Interviewer: The target is a HicB-like antitoxin of toxin-antitoxin system domain-containing protein: MKSLKDYTIVIRPDDNNTYVAYVPAIEGCHAWGETSEAARAELDNVFAMILEEYQEMNRSFPQDVELLVANAS

The starting minibinder is: SPPRRIRAEFFLRDRAQADRMWALVKNAPANVKAAGSREPGPRVNGYVVFTAYMRAESPSPEADRELDELFARLEALAVEVRQ

A model of the two together, with the target as the first chain:
């Protein structure tokens, strides 16, 4: 059974003093919150709903992807 | 058979509509599980895109009605909806 712990997660400030959390490997798997903790909690909910959708459709859930840190060199 | 579910992208005029939609998702009816957020990327043709997931918690007619009612409220905020 896949869990959010199996994936790379990005949590960062968004505009208006809110936070966004997302899983780069899974399209549409993103969430907001007024704190980083709230964004992460909502991301858990989104992840679960996407996983249920894939399981019902008998589709392979995406594997994690390598997170590349894109910095100006 | 699987429970009824809706996944949709909502194209919204601005961030204020996304905040209103988020509030509706957070306050989903008791028989509906919902989640969603504004997509973290740039606007699409000037629209804010909000992706939402909704699922009836049971196969009951009450859950189905609540799901449809929530979707209708989200749709009312949007310029366009894609499923």
């Amino acid at each position: 059974m896949k869990s959010l712990k199996d994936y790379t997660i990005v949590i960062r400030p968004d505009d208006n003093n809110t936070y966004v959390a997302y899983v780069p490997a899974i399209e549409g798997c993103h969430a907001w919150g007024e704190t980083s903790e709230a964004a992460r909690a909502e991301l858990d909910n989104v992840f679960a709903m996407i996983l249920e959708e894939y399981q019902e459709m008998n589709r392979s859930f995406p594997q994690d992807v390598e997170l590349l840190v894109a910095n100006a060199s | 058979s699987p429970p009824r579910r809706i996944r949709a992208e909502f194209f919204l005029r601005d961030r204020a509509q996304a905040d209103r939609m988020w509030a509706l998702v957070k306050n989903a009816p008791a028989n509906v599980k919902a989640a969603g957020s504004r997509e973290p990327g740039p606007r699409v043709n000037g629209y804010v895109v909000f992706t939402a997931y909704m699922r009836a918690e049971s196969p009951s007619p009450e859950a189905d009605r609540e799901l449809d009612e929530l979707f209708a409220r989200l749709e009312a905020l949007a310029v366009e909806v894609r499923q």

Designer: Every structure and binding outcome here comes from prediction rather than measurement.

Interviewer: The first round is W22→N in the binder. Is it predicted to bind more strongly than the starting design?

Designer: No, about equally, so the start remains the current lead. W22, in the binder's first helix, rests against target W32, which asparagine only grazes. Binder R15, A18 and S37 also lose contact with W32, while binder K33 gains a salt bridge to target E52, perhaps compensating.

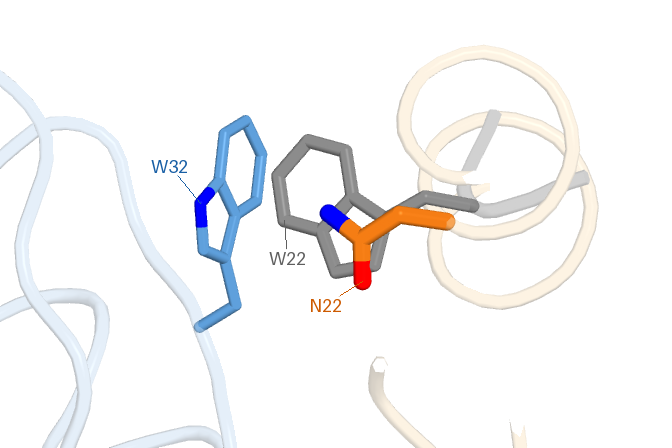
W22→N beside target W32, with the old side chain gray, the new one orange and target residues blue. In every panel, a dashed line is a polar contact in that particular model; the text counts only contacts that most of the models share.

Interviewer: Is P40→N with M54→V predicted to bind worse than the current lead?

Designer: Yes, worse. The binder's loop residue P40 lies against target V20 and H30, while its M54 only brushes target M49. The variant has no reliable placement on the target. Losing proline's rigidity may matter, but neither edit is isolated.

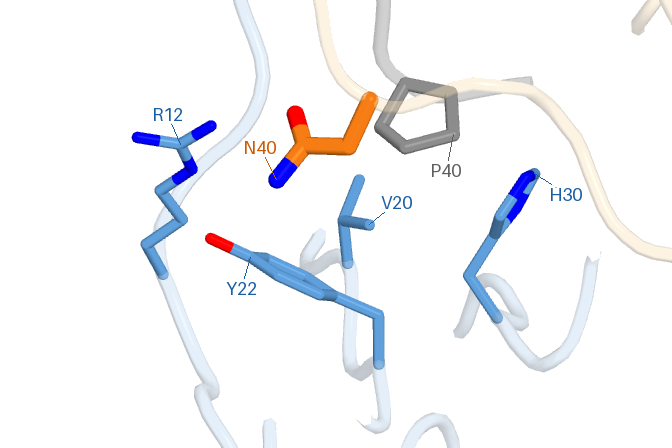
P40→N with target R12, V20, Y22 and H30.

Interviewer: How do you rate P2→Y with R7→W: helps, hurts or neutral?

Designer: It hurts predicted binding. Binder P2 touches target E56, and R7, on the binder's first strand, forms a salt bridge with target E53. Aromatic rings may suit this acidic helix poorly, though the new arrangement is too uncertain to tell.

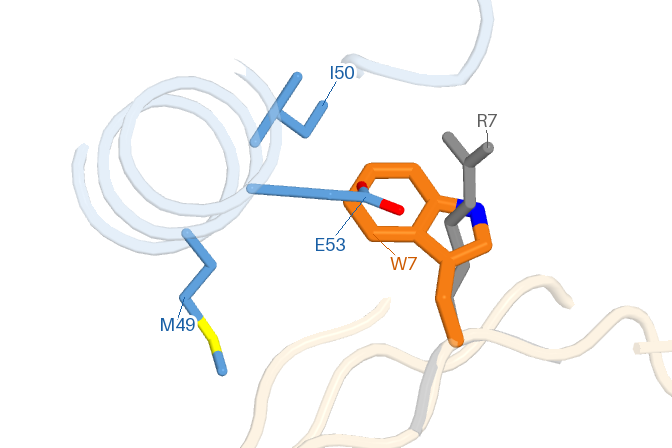
R7→W laid onto the earlier pose, with target M49, I50 and E53.

Interviewer: If S37→M were built, would it beat the current lead?

Designer: Probably not; it is predicted to fall short. S37, on the binder's second strand, hydrogen-bonds to target H30 and to the backbone of H30 and A31. Methionine is larger and lacks the hydroxyl, which may explain why no convincing complex emerges.

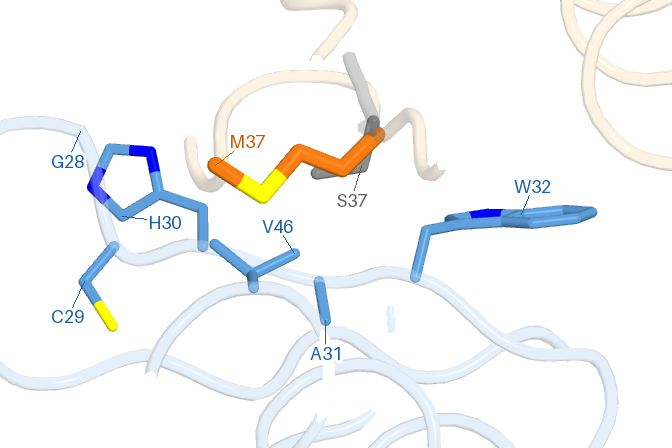
S37→M with target G28, C29, H30, A31, W32 and V46.

Interviewer: Does R38→K with P40→N give a stronger predicted binder?

Designer: No, a weaker one, with no settled position on the target. Binder R38 pairs with target D14 and D15 and leans on W32. Lysine keeps the charge but lacks arginine's broad, forked tip. P40→N again has a companion, so the blame cannot be divided.

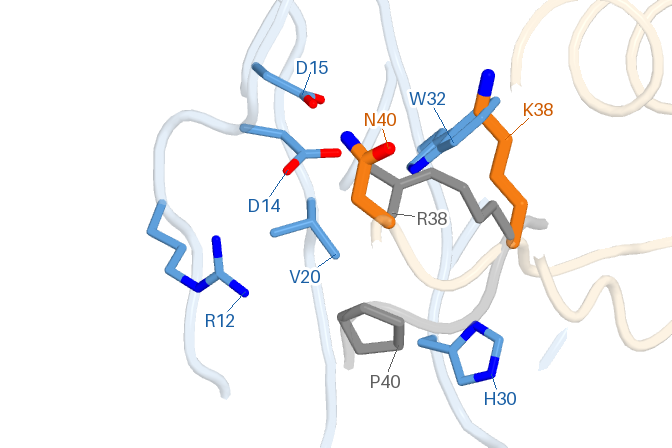
R38→K and P40→N laid onto the earlier pose, with target R12, D14, D15, V20, H30 and W32.

Interviewer: Is A34→I worse in the predictions?

Designer: No, equivalent, and it is not kept. Binder A34 skims target M49, and isoleucine finds no lasting partner. Other contacts reshuffle: binder G36 gains a backbone hydrogen bond to target E42, for example, while binder R7 loses its bridge to target E53.

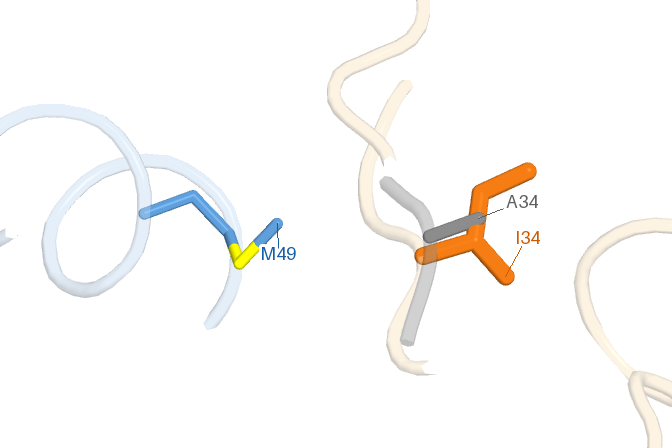
A34→I with target M49.

Interviewer: Does S37→I help, hurt or make no difference?

Designer: It hurts predicted binding and leaves the docking uncertain. Like methionine, isoleucine cannot reproduce serine's side-chain hydrogen bonds to target H30 and A31. Both results suggest a need for something small and polar against this target strand.

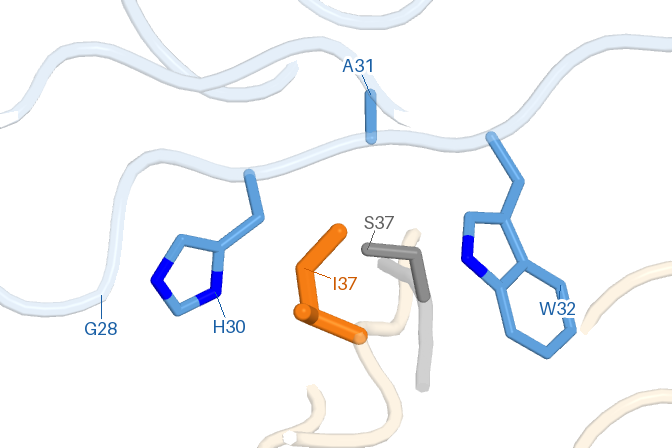
S37→I with target G28, H30, A31 and W32.

Interviewer: Would a binder built with S37→Q and R38→A outdo the current lead?

Designer: Probably not; it is expected to trail, and its placement is unresolved. Glutamine is polar but may be too long for serine's spot beside target H30, while alanine cannot pair with target D14 or D15. Either could be responsible.

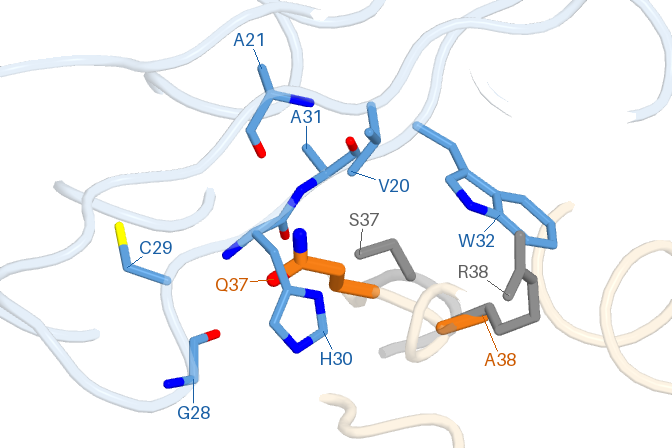
S37→Q and R38→A laid onto the earlier pose, with target residues including H30, A31 and W32.

Interviewer: Is W22→R with Y53→W predicted to be stronger?

Designer: No, level, so the current lead stays. Arginine hardly reaches target W32. On the binder's third strand, tryptophan covers target V46, M49 and I50 as tyrosine does, but loses the hydrogen bond to the backbone of target G28. That bond appears dispensable here.

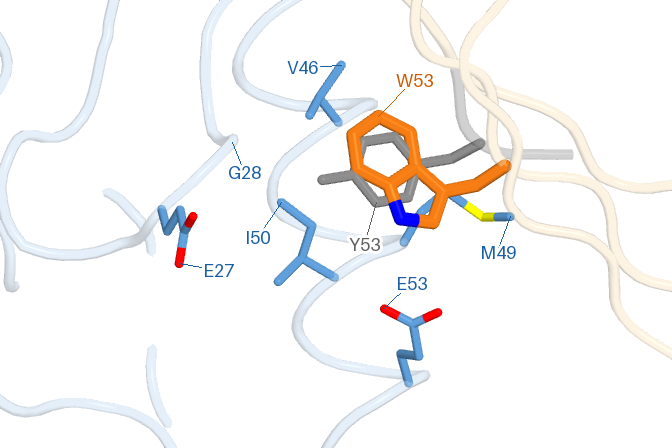
Y53→W with target E27, G28, V46, M49, I50 and E53.

Interviewer: Is modelled binding worse with R5→Y and P40→T?

Designer: Yes, worse, with no dependable bound structure. Binder R5 lies along target E52 and E53 and forms a salt bridge with E56. Tyrosine removes that charge, while threonine replaces the proline ring against target V20 and H30. Both are plausible costs.

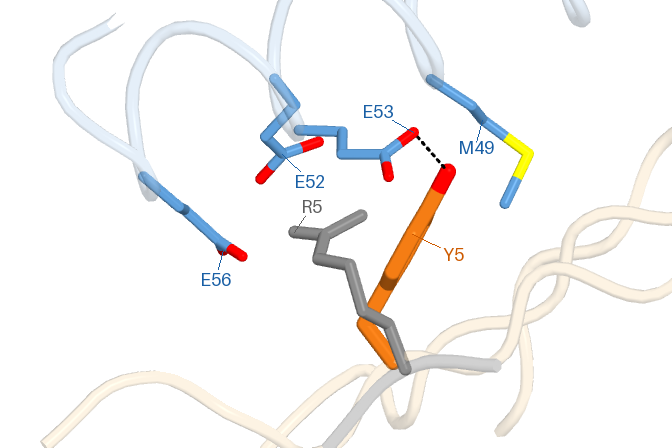
R5→Y with target M49, E52, E53 and E56.

Interviewer: How do R5→A and R55→A rate together?

Designer: They hurt in the prediction, and no clear docking emerges. These binder arginines pair with target E56 and E52, respectively. Alanines offer neither reach nor charge, so the acidic helix seems to favor at least one of these positive partners.

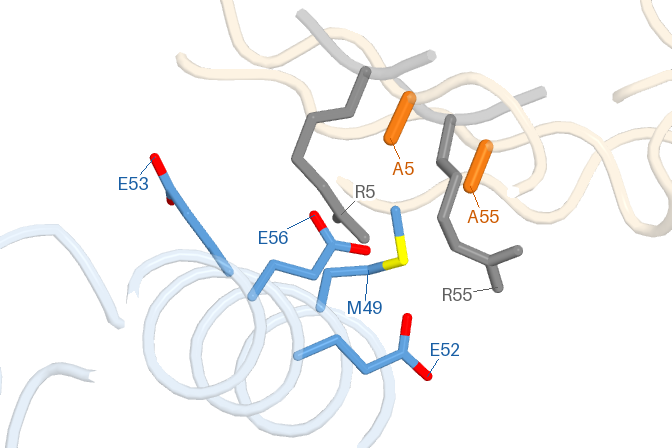
R5→A and R55→A with target M49, E52, E53 and E56.

Interviewer: Assuming E39→D were built, would it beat the current lead?

Designer: Most likely, yes; the predicted gain is large, and it becomes the current lead. In the binder's loop, E39 simply rests on target H30. Aspartate keeps that contact and adds a hydrogen bond. Being one carbon shorter probably positions its oxygens better against the histidine.

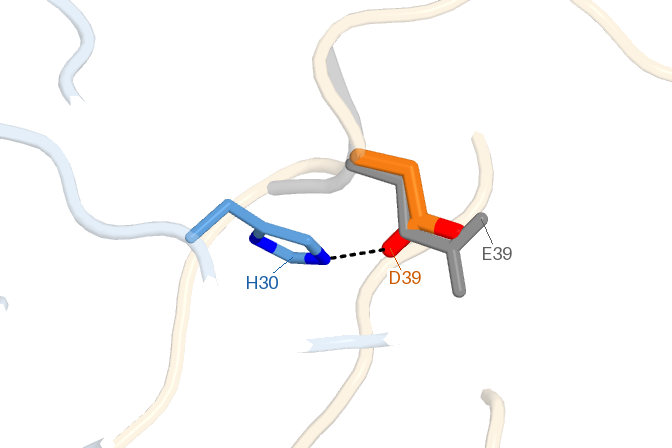
E39→D with target H30.

Interviewer: On that background, is A35→R with Y53→V a stronger predicted binder?

Designer: Yes, stronger, and both edits carry forward. In the preceding lead, binder A35 scarcely reaches the target helix. Arginine stretches along target E42, N45, V46 and M49, forming a salt bridge with E42. Valine keeps only target M49 among tyrosine's partners.

Elsewhere, binder T51 gains contact with target G28 and a hydrogen bond to H30, and binder R7 meets target I50, though binder S37 loses some contacts. The smaller valine may make room for arginine, but this round cannot credit either alone.

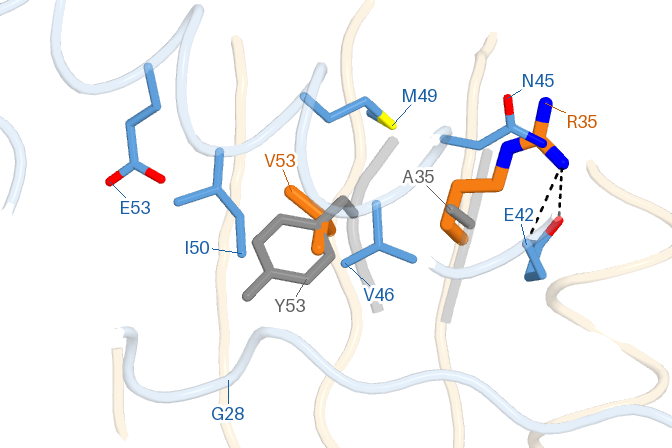
A35→R and Y53→V with target G28, E42, N45, V46, M49, I50 and E53.

Interviewer: Is R35→T with R38→F expected to bind worse?

Designer: Yes, far worse, with no trustworthy placement. In the current lead, binder R35 pairs with target E42, and binder R38 with target D14. Neither replacement can form a salt bridge, so the variant probably gives up two separate anchors.

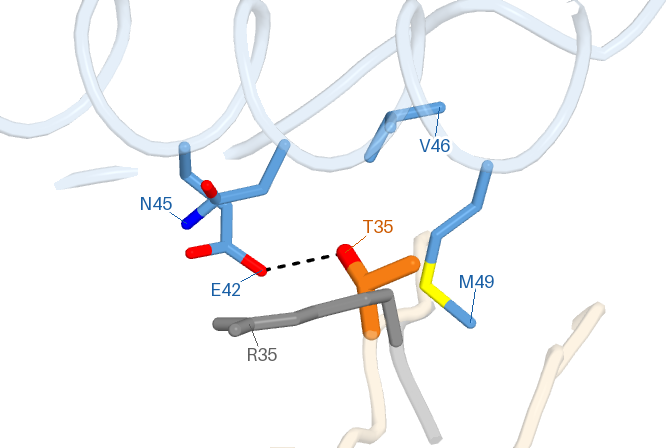
R35→T with target E42, N45, V46 and M49.

Interviewer: Is K33→F helpful, harmful or neutral?

Designer: Very harmful to predicted binding. K33, on the binder's second strand, lies against target M49. Phenylalanine might seem a good partner for methionine, yet the complex becomes uncertain. That contact alone does not explain so large a drop.

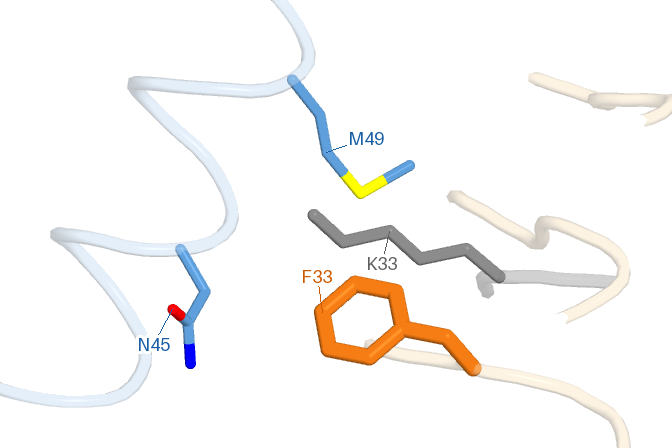
K33→F with target N45 and M49.

Interviewer: If built, would R15→L with R35→K surpass the current lead?

Designer: Probably not; it is predicted to fall far short. Lysine preserves the bridge to target E42 and the contacts along that helix. Leucine, in the binder's first helix, loses R15's bridge to target D15 and finds no replacement. That points toward R15→L, without isolating it.

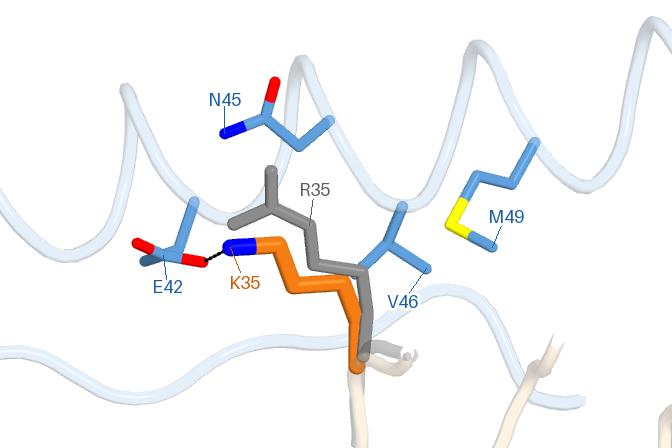
R35→K with target E42, N45, V46 and M49.

Interviewer: Is R35→E computed to bind more strongly?

Designer: No, more weakly. Glutamate still lies along target N45, V46 and M49, even hydrogen-bonding to N45, but it puts a negative charge beside target E42. Trading attraction for repulsion is the likely cost.

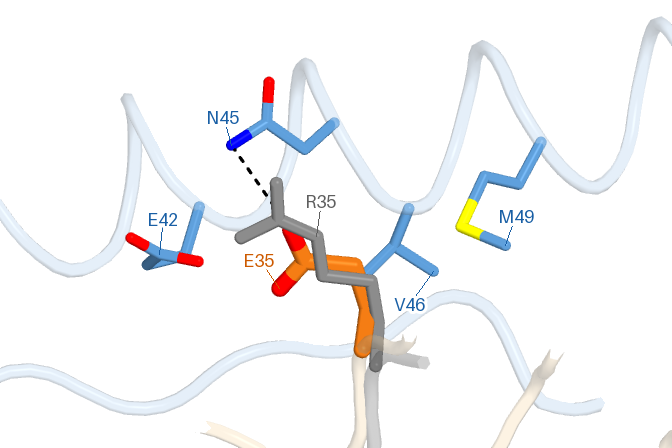
R35→E with target E42, N45, V46 and M49.

Interviewer: Is D39→N a worse predicted binder?

Designer: No, equivalent, and aspartate stays. Asparagine keeps both the contact and the hydrogen bond with target H30. Taken with glutamate's poorer showing, this suggests that length and hydrogen bonding matter more here than charge.

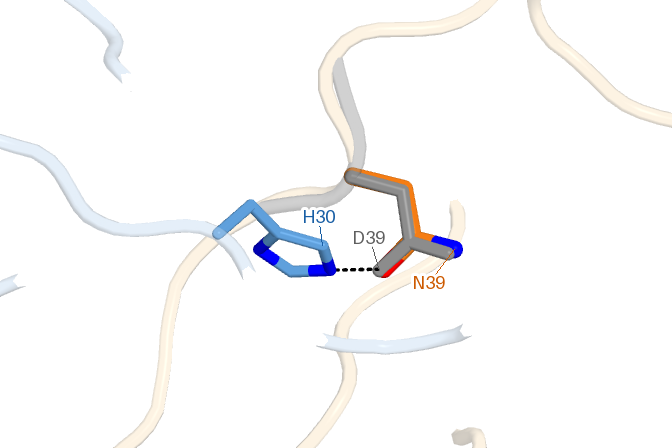
D39→N with target H30.

Interviewer: How would you rate P3→D with E9→R?

Designer: It hurts predicted binding. Binder position 3 only grazes target E56 either way. At binder position 9, arginine turns a like-charge encounter with target E27 into a salt bridge, but binder T51 loses its hydrogen bond to target H30. That loss, or aspartate near an acidic helix, may outweigh the new bridge.

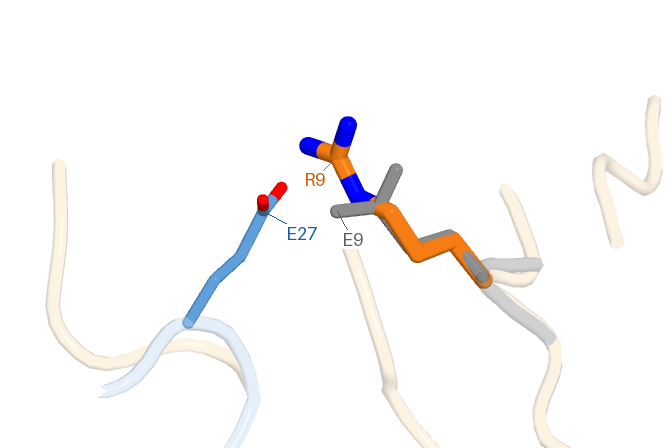
E9→R with target E27.

Interviewer: Which design comes out best overall?

Designer: The one carrying A35→R, E39→D and Y53→V, predicted to bind far better than the start and with a confidently modelled interface: SPPRRIRAEFFLRDRAQADRMWALVKNAPANVKARGSRDPGPRVNGYVVFTAVMRAESPSPEADRELDELFARLEALAVEVRQ

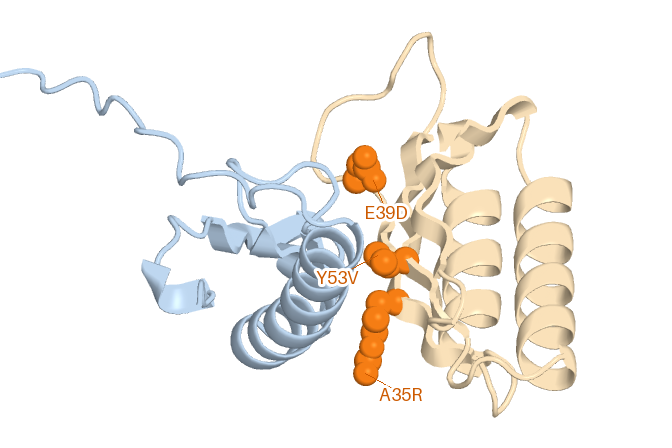
The final complex, with the target pale blue, the binder pale orange and side chains that differ from the start as orange spheres.

Interviewer: What does this target want from a binder?

Designer: The predictions favor short polar side chains around target H30: serine at binder position 37 and aspartate or asparagine at 39, supported by binder P40 and T51. They also favor long positive side chains facing the target's acids. Binder R35 meets target E42, binder R5, R7 and R55 cover target E52, E53 and E56, and binder R15 and R38 meet target D15 and D14. Much of that evidence comes from paired edits, so individual contributions are uncertain.

Binder K33, R35 and V53 gather around target M49, and position 53 need not be aromatic when R35 is present. Binder positions 22 and 34 appear more tolerant. In the binder, the predictions argue against bulk at 37, negative charge at 35, phenylalanine at 33 and stripping the interface arginines. Every variant replacing P40 also fares worse, though always alongside another edit.